Interviewer: What is the target?

Designer: It is a DUF4357 domain-containing protein from Lachnospiraceae, and the sequence may cover just one domain. The binder is a nanobody.

Interviewer: And the site? Here are the starting sequences, each numbered sequentially, with no antibody numbering scheme.

Target: MRVRLKTRNSNVWAEGVYSKDKFIVKAGGKIRKDFSQHVRGGKAALSYRKNKEYVDGDGNIIKDCEFKSPSTAAQFVTGTSINGMLAWKTKDGKSLKASVAEE

Nanobody: QVQLQESGGGLVQAGGSLRLSCAASGTIFSDDAMGWYRQAPGKEREFVAAIIEDDTTYYADSVKGRFTISRDNAKNTVYLQMNSLKPEDTAVYYCAVRAQIPGTSSTYLYWGQGTQVTVSS

Designer: The site spans target strands bearing Arg2, Trp13 and Glu15, and loops including Lys26 to Ala27 and Ile62 to Asp64. The nanobody meets it with its framework and CDR loops. All structures and binding effects here are computed estimates, with no experimental test behind them.

Interviewer: Each candidate is compared with the parent, the best design so far. What happens with R98Y?

Designer: Arg98, in CDR3, forms a salt bridge with the target's Glu15, rests against Lys26 and Ala27, and hydrogen-bonds to the Ala27 backbone, though it lies near the target's positive Arg2. With tyrosine, the modelled interaction gets much weaker. No reliable pose emerges, probably because a neutral ring cannot replace that charged anchor.

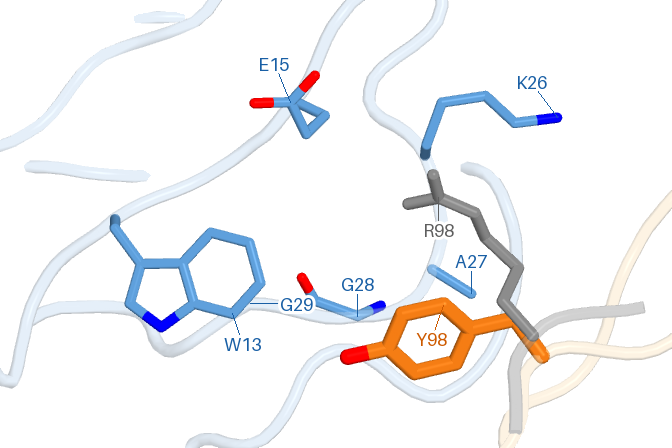
R98Y, with the old side chain gray, the new one orange, and target residues including Glu15, Lys26 and Ala27 blue. Here and below, any dashes link polar atoms that lie close in one sampled model; the description keeps to bonds found in a majority of the models.

Interviewer: What about Y58F?

Designer: Tyr58, in CDR2, lies against the target's Trp13. Removing its hydroxyl makes the modelled interaction stronger, and this candidate becomes the parent. Phe58 keeps Trp13 and adds the target's Lys6, while the backbone of binder Phe47 gains a hydrogen bond to target Asp58. A plain ring may sit better against tryptophan and lysine's hydrocarbon stem.

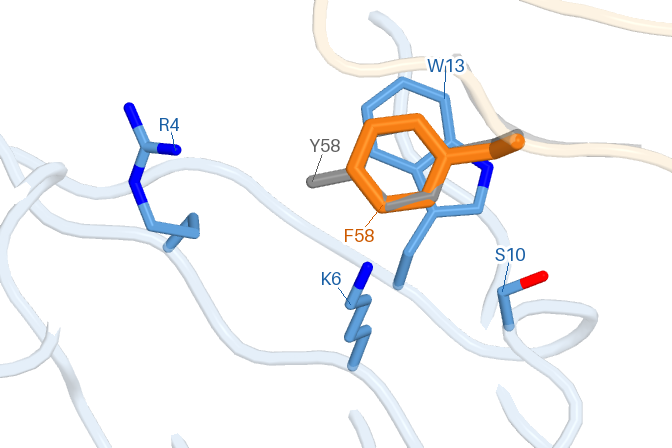
Y58F beside the target's Arg4, Lys6, Ser10 and Trp13.

Interviewer: And F58W at the same position?

Designer: Phe58 touches the target's Lys6 and Trp13. The modelled interaction weakens with tryptophan, so phenylalanine stays. The larger ring keeps Trp13 but trades Lys6 for the target's Arg4 and Glu15, and binder Phe47 loses its contacts with target Lys30 and Asp58. The extra bulk seems to disturb how the framework sits.

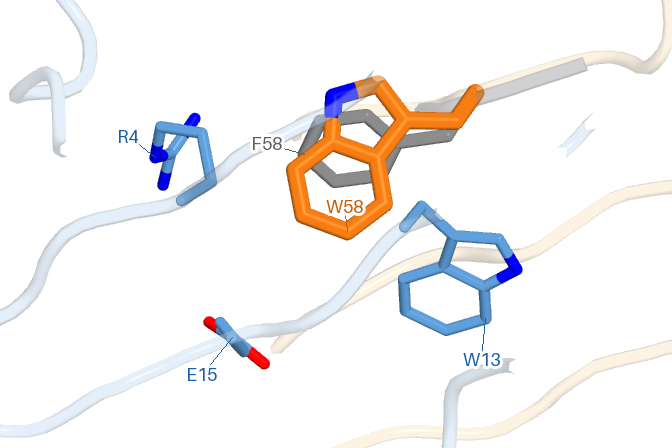
F58W with the target's Arg4, Trp13 and Glu15, the old binder overlaid on the new pose.

Interviewer: What does Y59T do?

Designer: Tyr59, also in CDR2, only grazes the target's Asn9, Ser10 and Asn11. The modelled interaction is essentially unchanged, and the parent stays. Thr59 hydrogen-bonds to target Ser10 through its backbone, but this edge of the interface apparently contributes little.

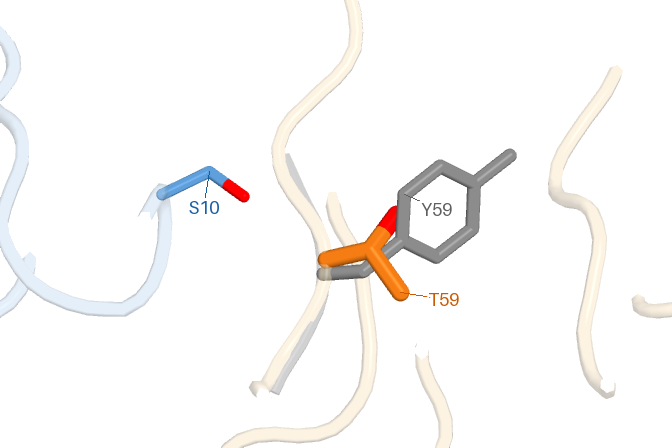
Y59T next to the target's Ser10.

Interviewer: How does L109Y fare?

Designer: Leu109, in CDR3, nestles against the target's Gly28 and Ile62 and makes a backbone-to-backbone hydrogen bond with Ile62. Tyrosine leaves the modelled interaction far weaker and is not kept. It preserves those contacts and adds target Ala27, yet binder Glu44 and Phe47 lose their hold on target Gly57, Lys30 and Asp58. The ring may be too large, displacing the framework.

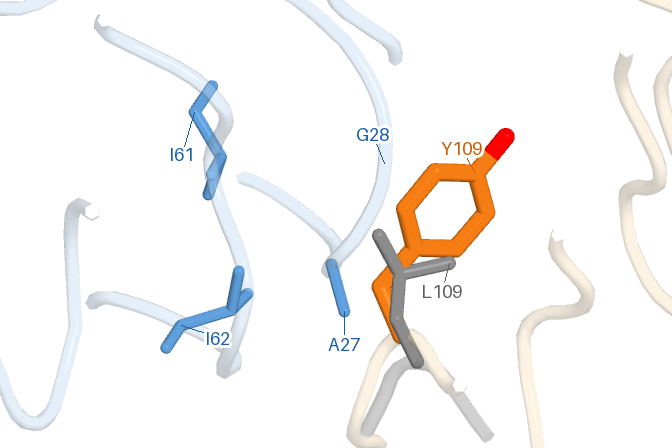
L109Y among the target's Ala27, Gly28, Ile61 and Ile62.

Interviewer: What about S106R?

Designer: Ser106, in CDR3, just brushes the target's Lys63 and Asp64. The modelled interaction gets stronger, and Arg106 joins Phe58 in the parent. Arginine lies against target Asp64 and forms a salt bridge with Glu66. Reaching that acid probably outweighs the nearby positive charge of target Lys22 and the loss of some packing elsewhere in CDR3.

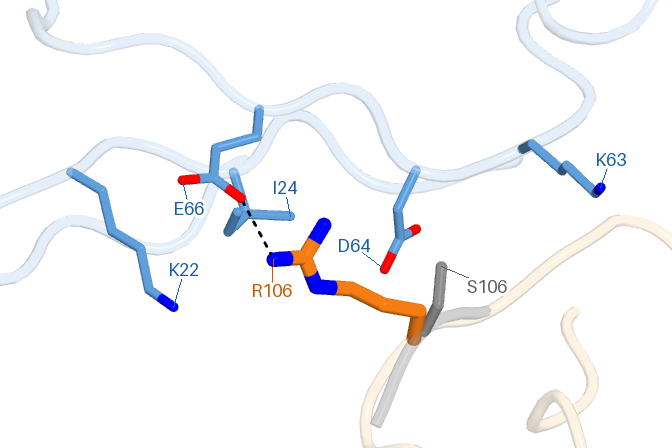
S106R with the target's Lys22, Ile24, Lys63, Asp64 and Glu66.

Interviewer: And T107P, next door?

Designer: Binder Thr107 hydrogen-bonds to the target's Asp64 through both backbone and side chain. A much weaker modelled interaction follows, so threonine stays. Pro107 merely rests against Asp64, and the pose shifts. Proline has neither a backbone NH nor a hydroxyl, which likely explains the lost bonds.

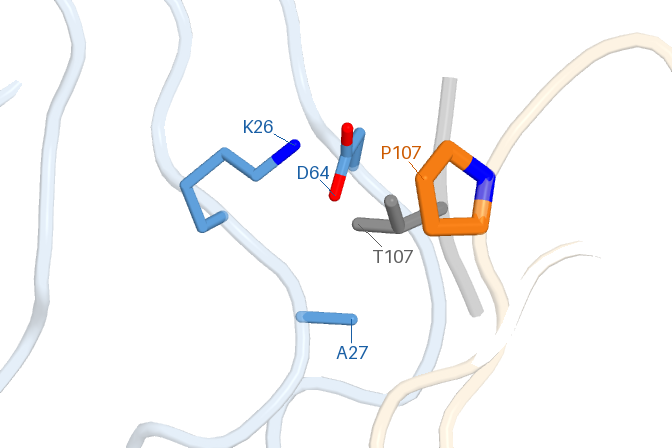
T107P near the target's Lys26, Ala27 and Asp64.

Interviewer: What does R98Y do in the current parent?

Designer: Binder Arg98 still pairs with the target's Glu15, touches Lys26 and bonds to the Ala27 backbone. Once more the modelled interaction is far weaker, and the substitution is dropped. There is no dependable pose, suggesting that Arg106 cannot compensate for losing this anchor.

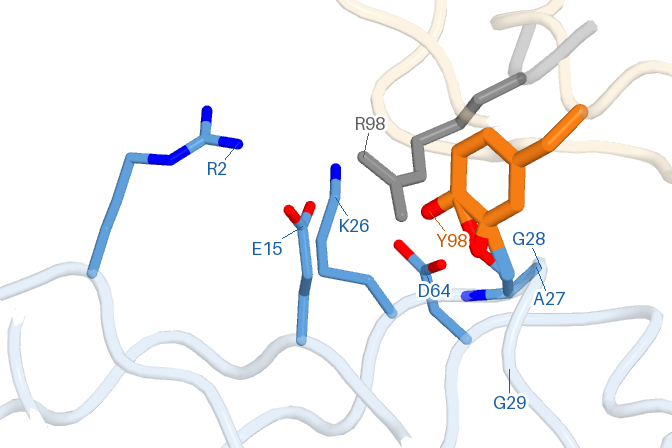
R98Y with target residues including Arg2, Glu15, Lys26 and Ala27.

Interviewer: How about Y59H?

Designer: Binder Tyr59 skims the target's Ser10 and Asn11. Histidine leaves the modelled interaction about level, and the parent is retained. His59 makes similarly faint contact with target Asn9 through Asn11. As with threonine, the side chain seems to matter little.

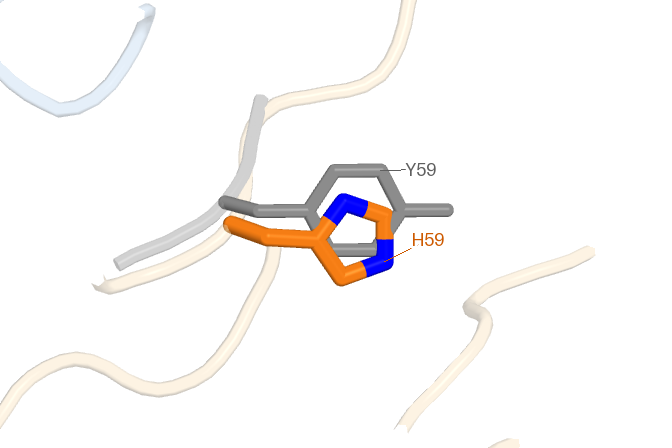
Y59H, with no target residue near enough to draw.

Interviewer: And L109Y on this parent?

Designer: Binder Leu109 now touches the target's Ala27 as well as Gly28 and Ile62. The modelled interaction weakens sharply, so leucine stays. Tyr109 keeps the local contacts, including the backbone bond, but binder Glu44 and Phe47 again come away from target Gly57 and Lys30. That repetition supports the idea that bulk here unsettles the framework.

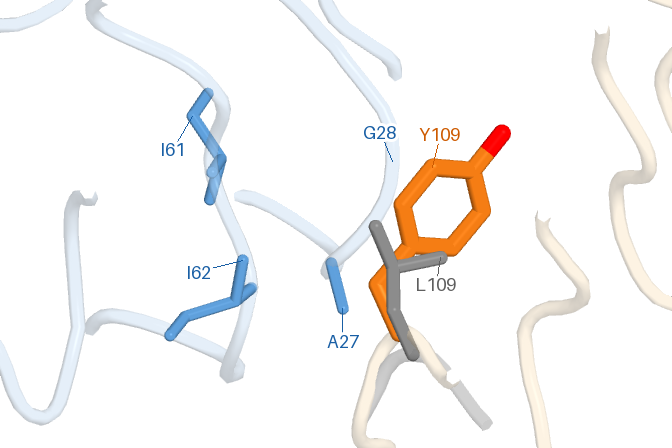
L109Y beside the target's Ala27, Gly28, Ile61 and Ile62.

Interviewer: What comes of S105N?

Designer: Ser105, in CDR3, has only glancing contact with the target's Lys26 and Asp64. The modelled interaction holds about steady, and the substitution is not carried forward. Asparagine is just as marginal, presumably too far out to form a useful bond.

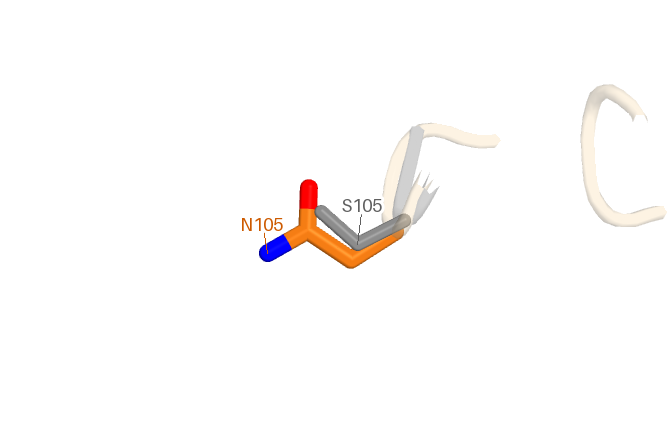
S105N, with no target residue within drawing range.

Interviewer: What about R98D?

Designer: It replaces the binder arginine that engages the target's Glu15, Lys26 and Ala27. The modelled interaction becomes far weaker, and Arg98 stays. No trustworthy pose is found. Although an acid might seem to suit target Arg2, aspartate is short and would probably repel Glu15.

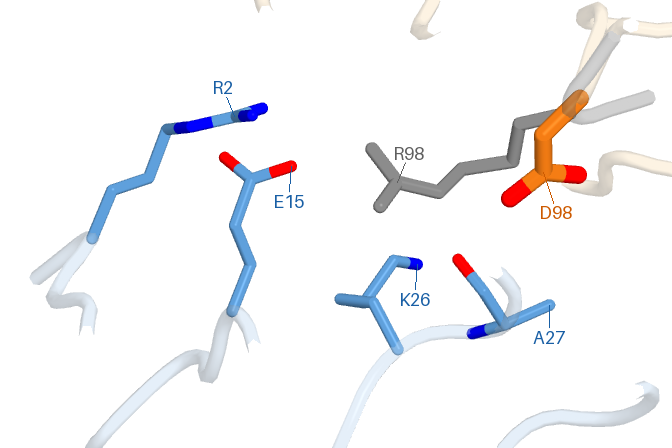
R98D overlaid on the earlier design's pose, with the target's Arg2, Glu15, Lys26 and Ala27.

Interviewer: And D31Y?

Designer: In this parent, Asp31 in CDR1 forms a salt bridge with the target's Arg2. Tyrosine makes the modelled interaction much weaker and is discarded. It finds no stable target contact. Binder Asp32 takes over the bridge, but binder Ile52 loses target Glu15, and binder Lys64 loses a hydrogen bond to the target's Asn9 backbone. The replacement bridge may come at the cost of fit elsewhere.

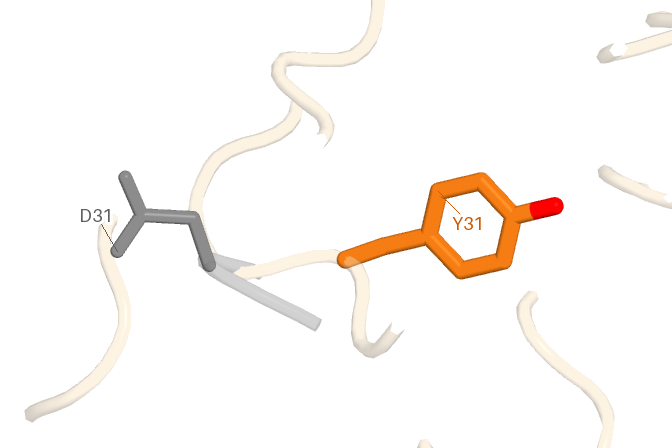
D31Y with the old binder overlaid on the new pose and no target residue close enough to draw.

Interviewer: How does L109N compare?

Designer: Binder Leu109 sits against the target's Ala27, Gly28 and Ile62. With asparagine the modelled interaction gets weaker, though less so than with tyrosine, and the parent stands. Asn109 keeps its packing and backbone bond with Ile62 but loses Ala27 and Gly28. A polar amide probably fills this nonpolar spot poorly.

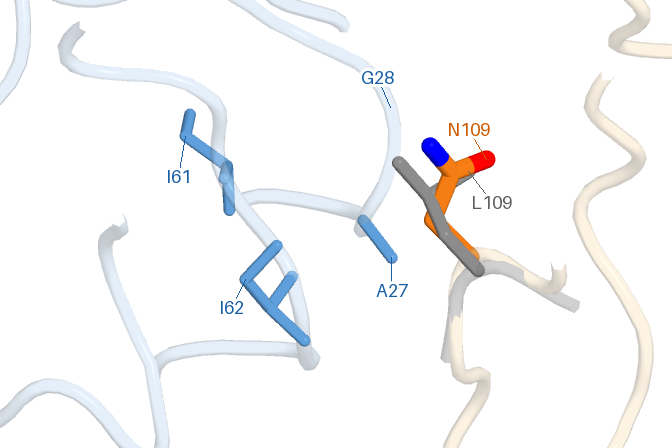
L109N with the target's Ala27, Gly28, Ile61 and Ile62.

Interviewer: What does Y108K do?

Designer: Tyr108, in CDR3, leans on the target's Lys63. The modelled interaction strengthens, making this candidate the parent. Lys108 touches the same residue without forming a salt bridge, so its own contacts don't explain the gain. Nearby, binder Arg98 and Ile101 regain target Ala27 and Lys63 respectively, and binder Thr107 adds a hydrogen bond to target Lys26. A flexible side chain may let the loop settle closer.

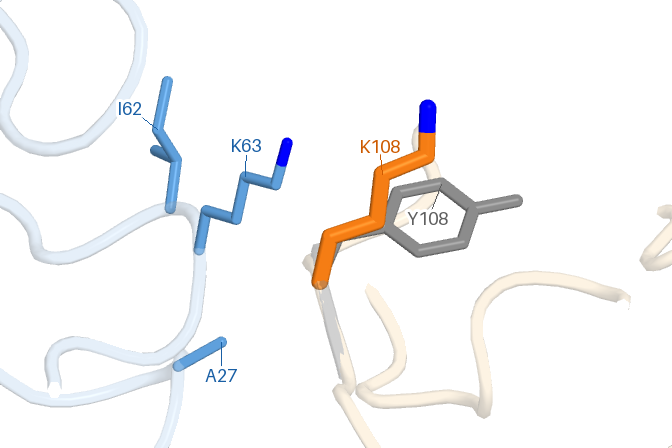
Y108K near the target's Ala27, Ile62 and Lys63.

Interviewer: And R98D with Lys108 present?

Designer: Binder Arg98 holds its salt bridge to the target's Glu15 and its contacts with Lys26 and Ala27. Here too the modelled interaction is much weaker, so the parent is kept. Aspartate yields no convincing pose, consistent with this position needing arginine's reach and charge.

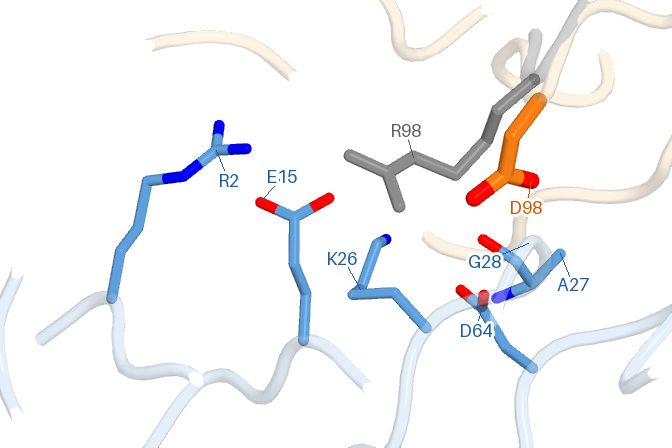
R98D overlaid on the earlier design's pose, with target residues including Arg2, Glu15, Lys26 and Ala27.

Interviewer: Which design comes out best overall?

Designer: Y58F/S106R/Y108K. Its modelled interaction is far stronger than the starting nanobody's, and its interface is predicted with confidence.

Its sequence is: QVQLQESGGGLVQAGGSLRLSCAASGTIFSDDAMGWYRQAPGKEREFVAAIIEDDTTFYADSVKGRFTISRDNAKNTVYLQMNSLKPEDTAVYYCAVRAQIPGTSRTKLYWGQGTQVTVSS

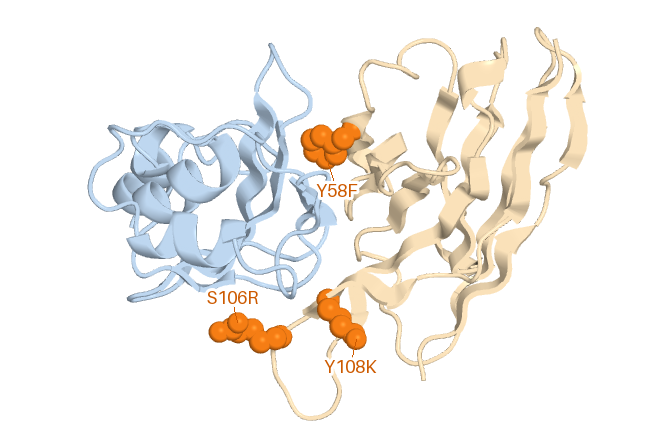
The whole final complex, with the target pale blue, the binder pale orange and the side chains changed by Y58F/S106R/Y108K as orange spheres.

Interviewer: So what does this target want from a binder?

Designer: The predictions favor a CDR3 anchored by Arg98 at the target's Glu15 and Ala27, with Thr107 hydrogen-bonding to target Asp64 and a medium-sized nonpolar side chain, Leu109, against target Ala27, Gly28 and Ile62. They also favor Arg106 reaching target Glu66, and lysine over tyrosine at binder position 108, for less certain reasons.

Outside CDR3, they favor Phe58 against the target's Trp13 and Lys6, with the framework's Phe47 seated on target Trp13 and Lys30. Asp31 is worth keeping, although its bridge to target Arg2 is not evident in the final model. Binder positions 59 and 105 tolerate the substitutions tried but gain nothing from them.

The changes to avoid, by these predictions, are tyrosine or aspartate at binder position 98, proline at 107, tryptophan at 58, tyrosine at 31, and a bulky ring or polar amide at 109.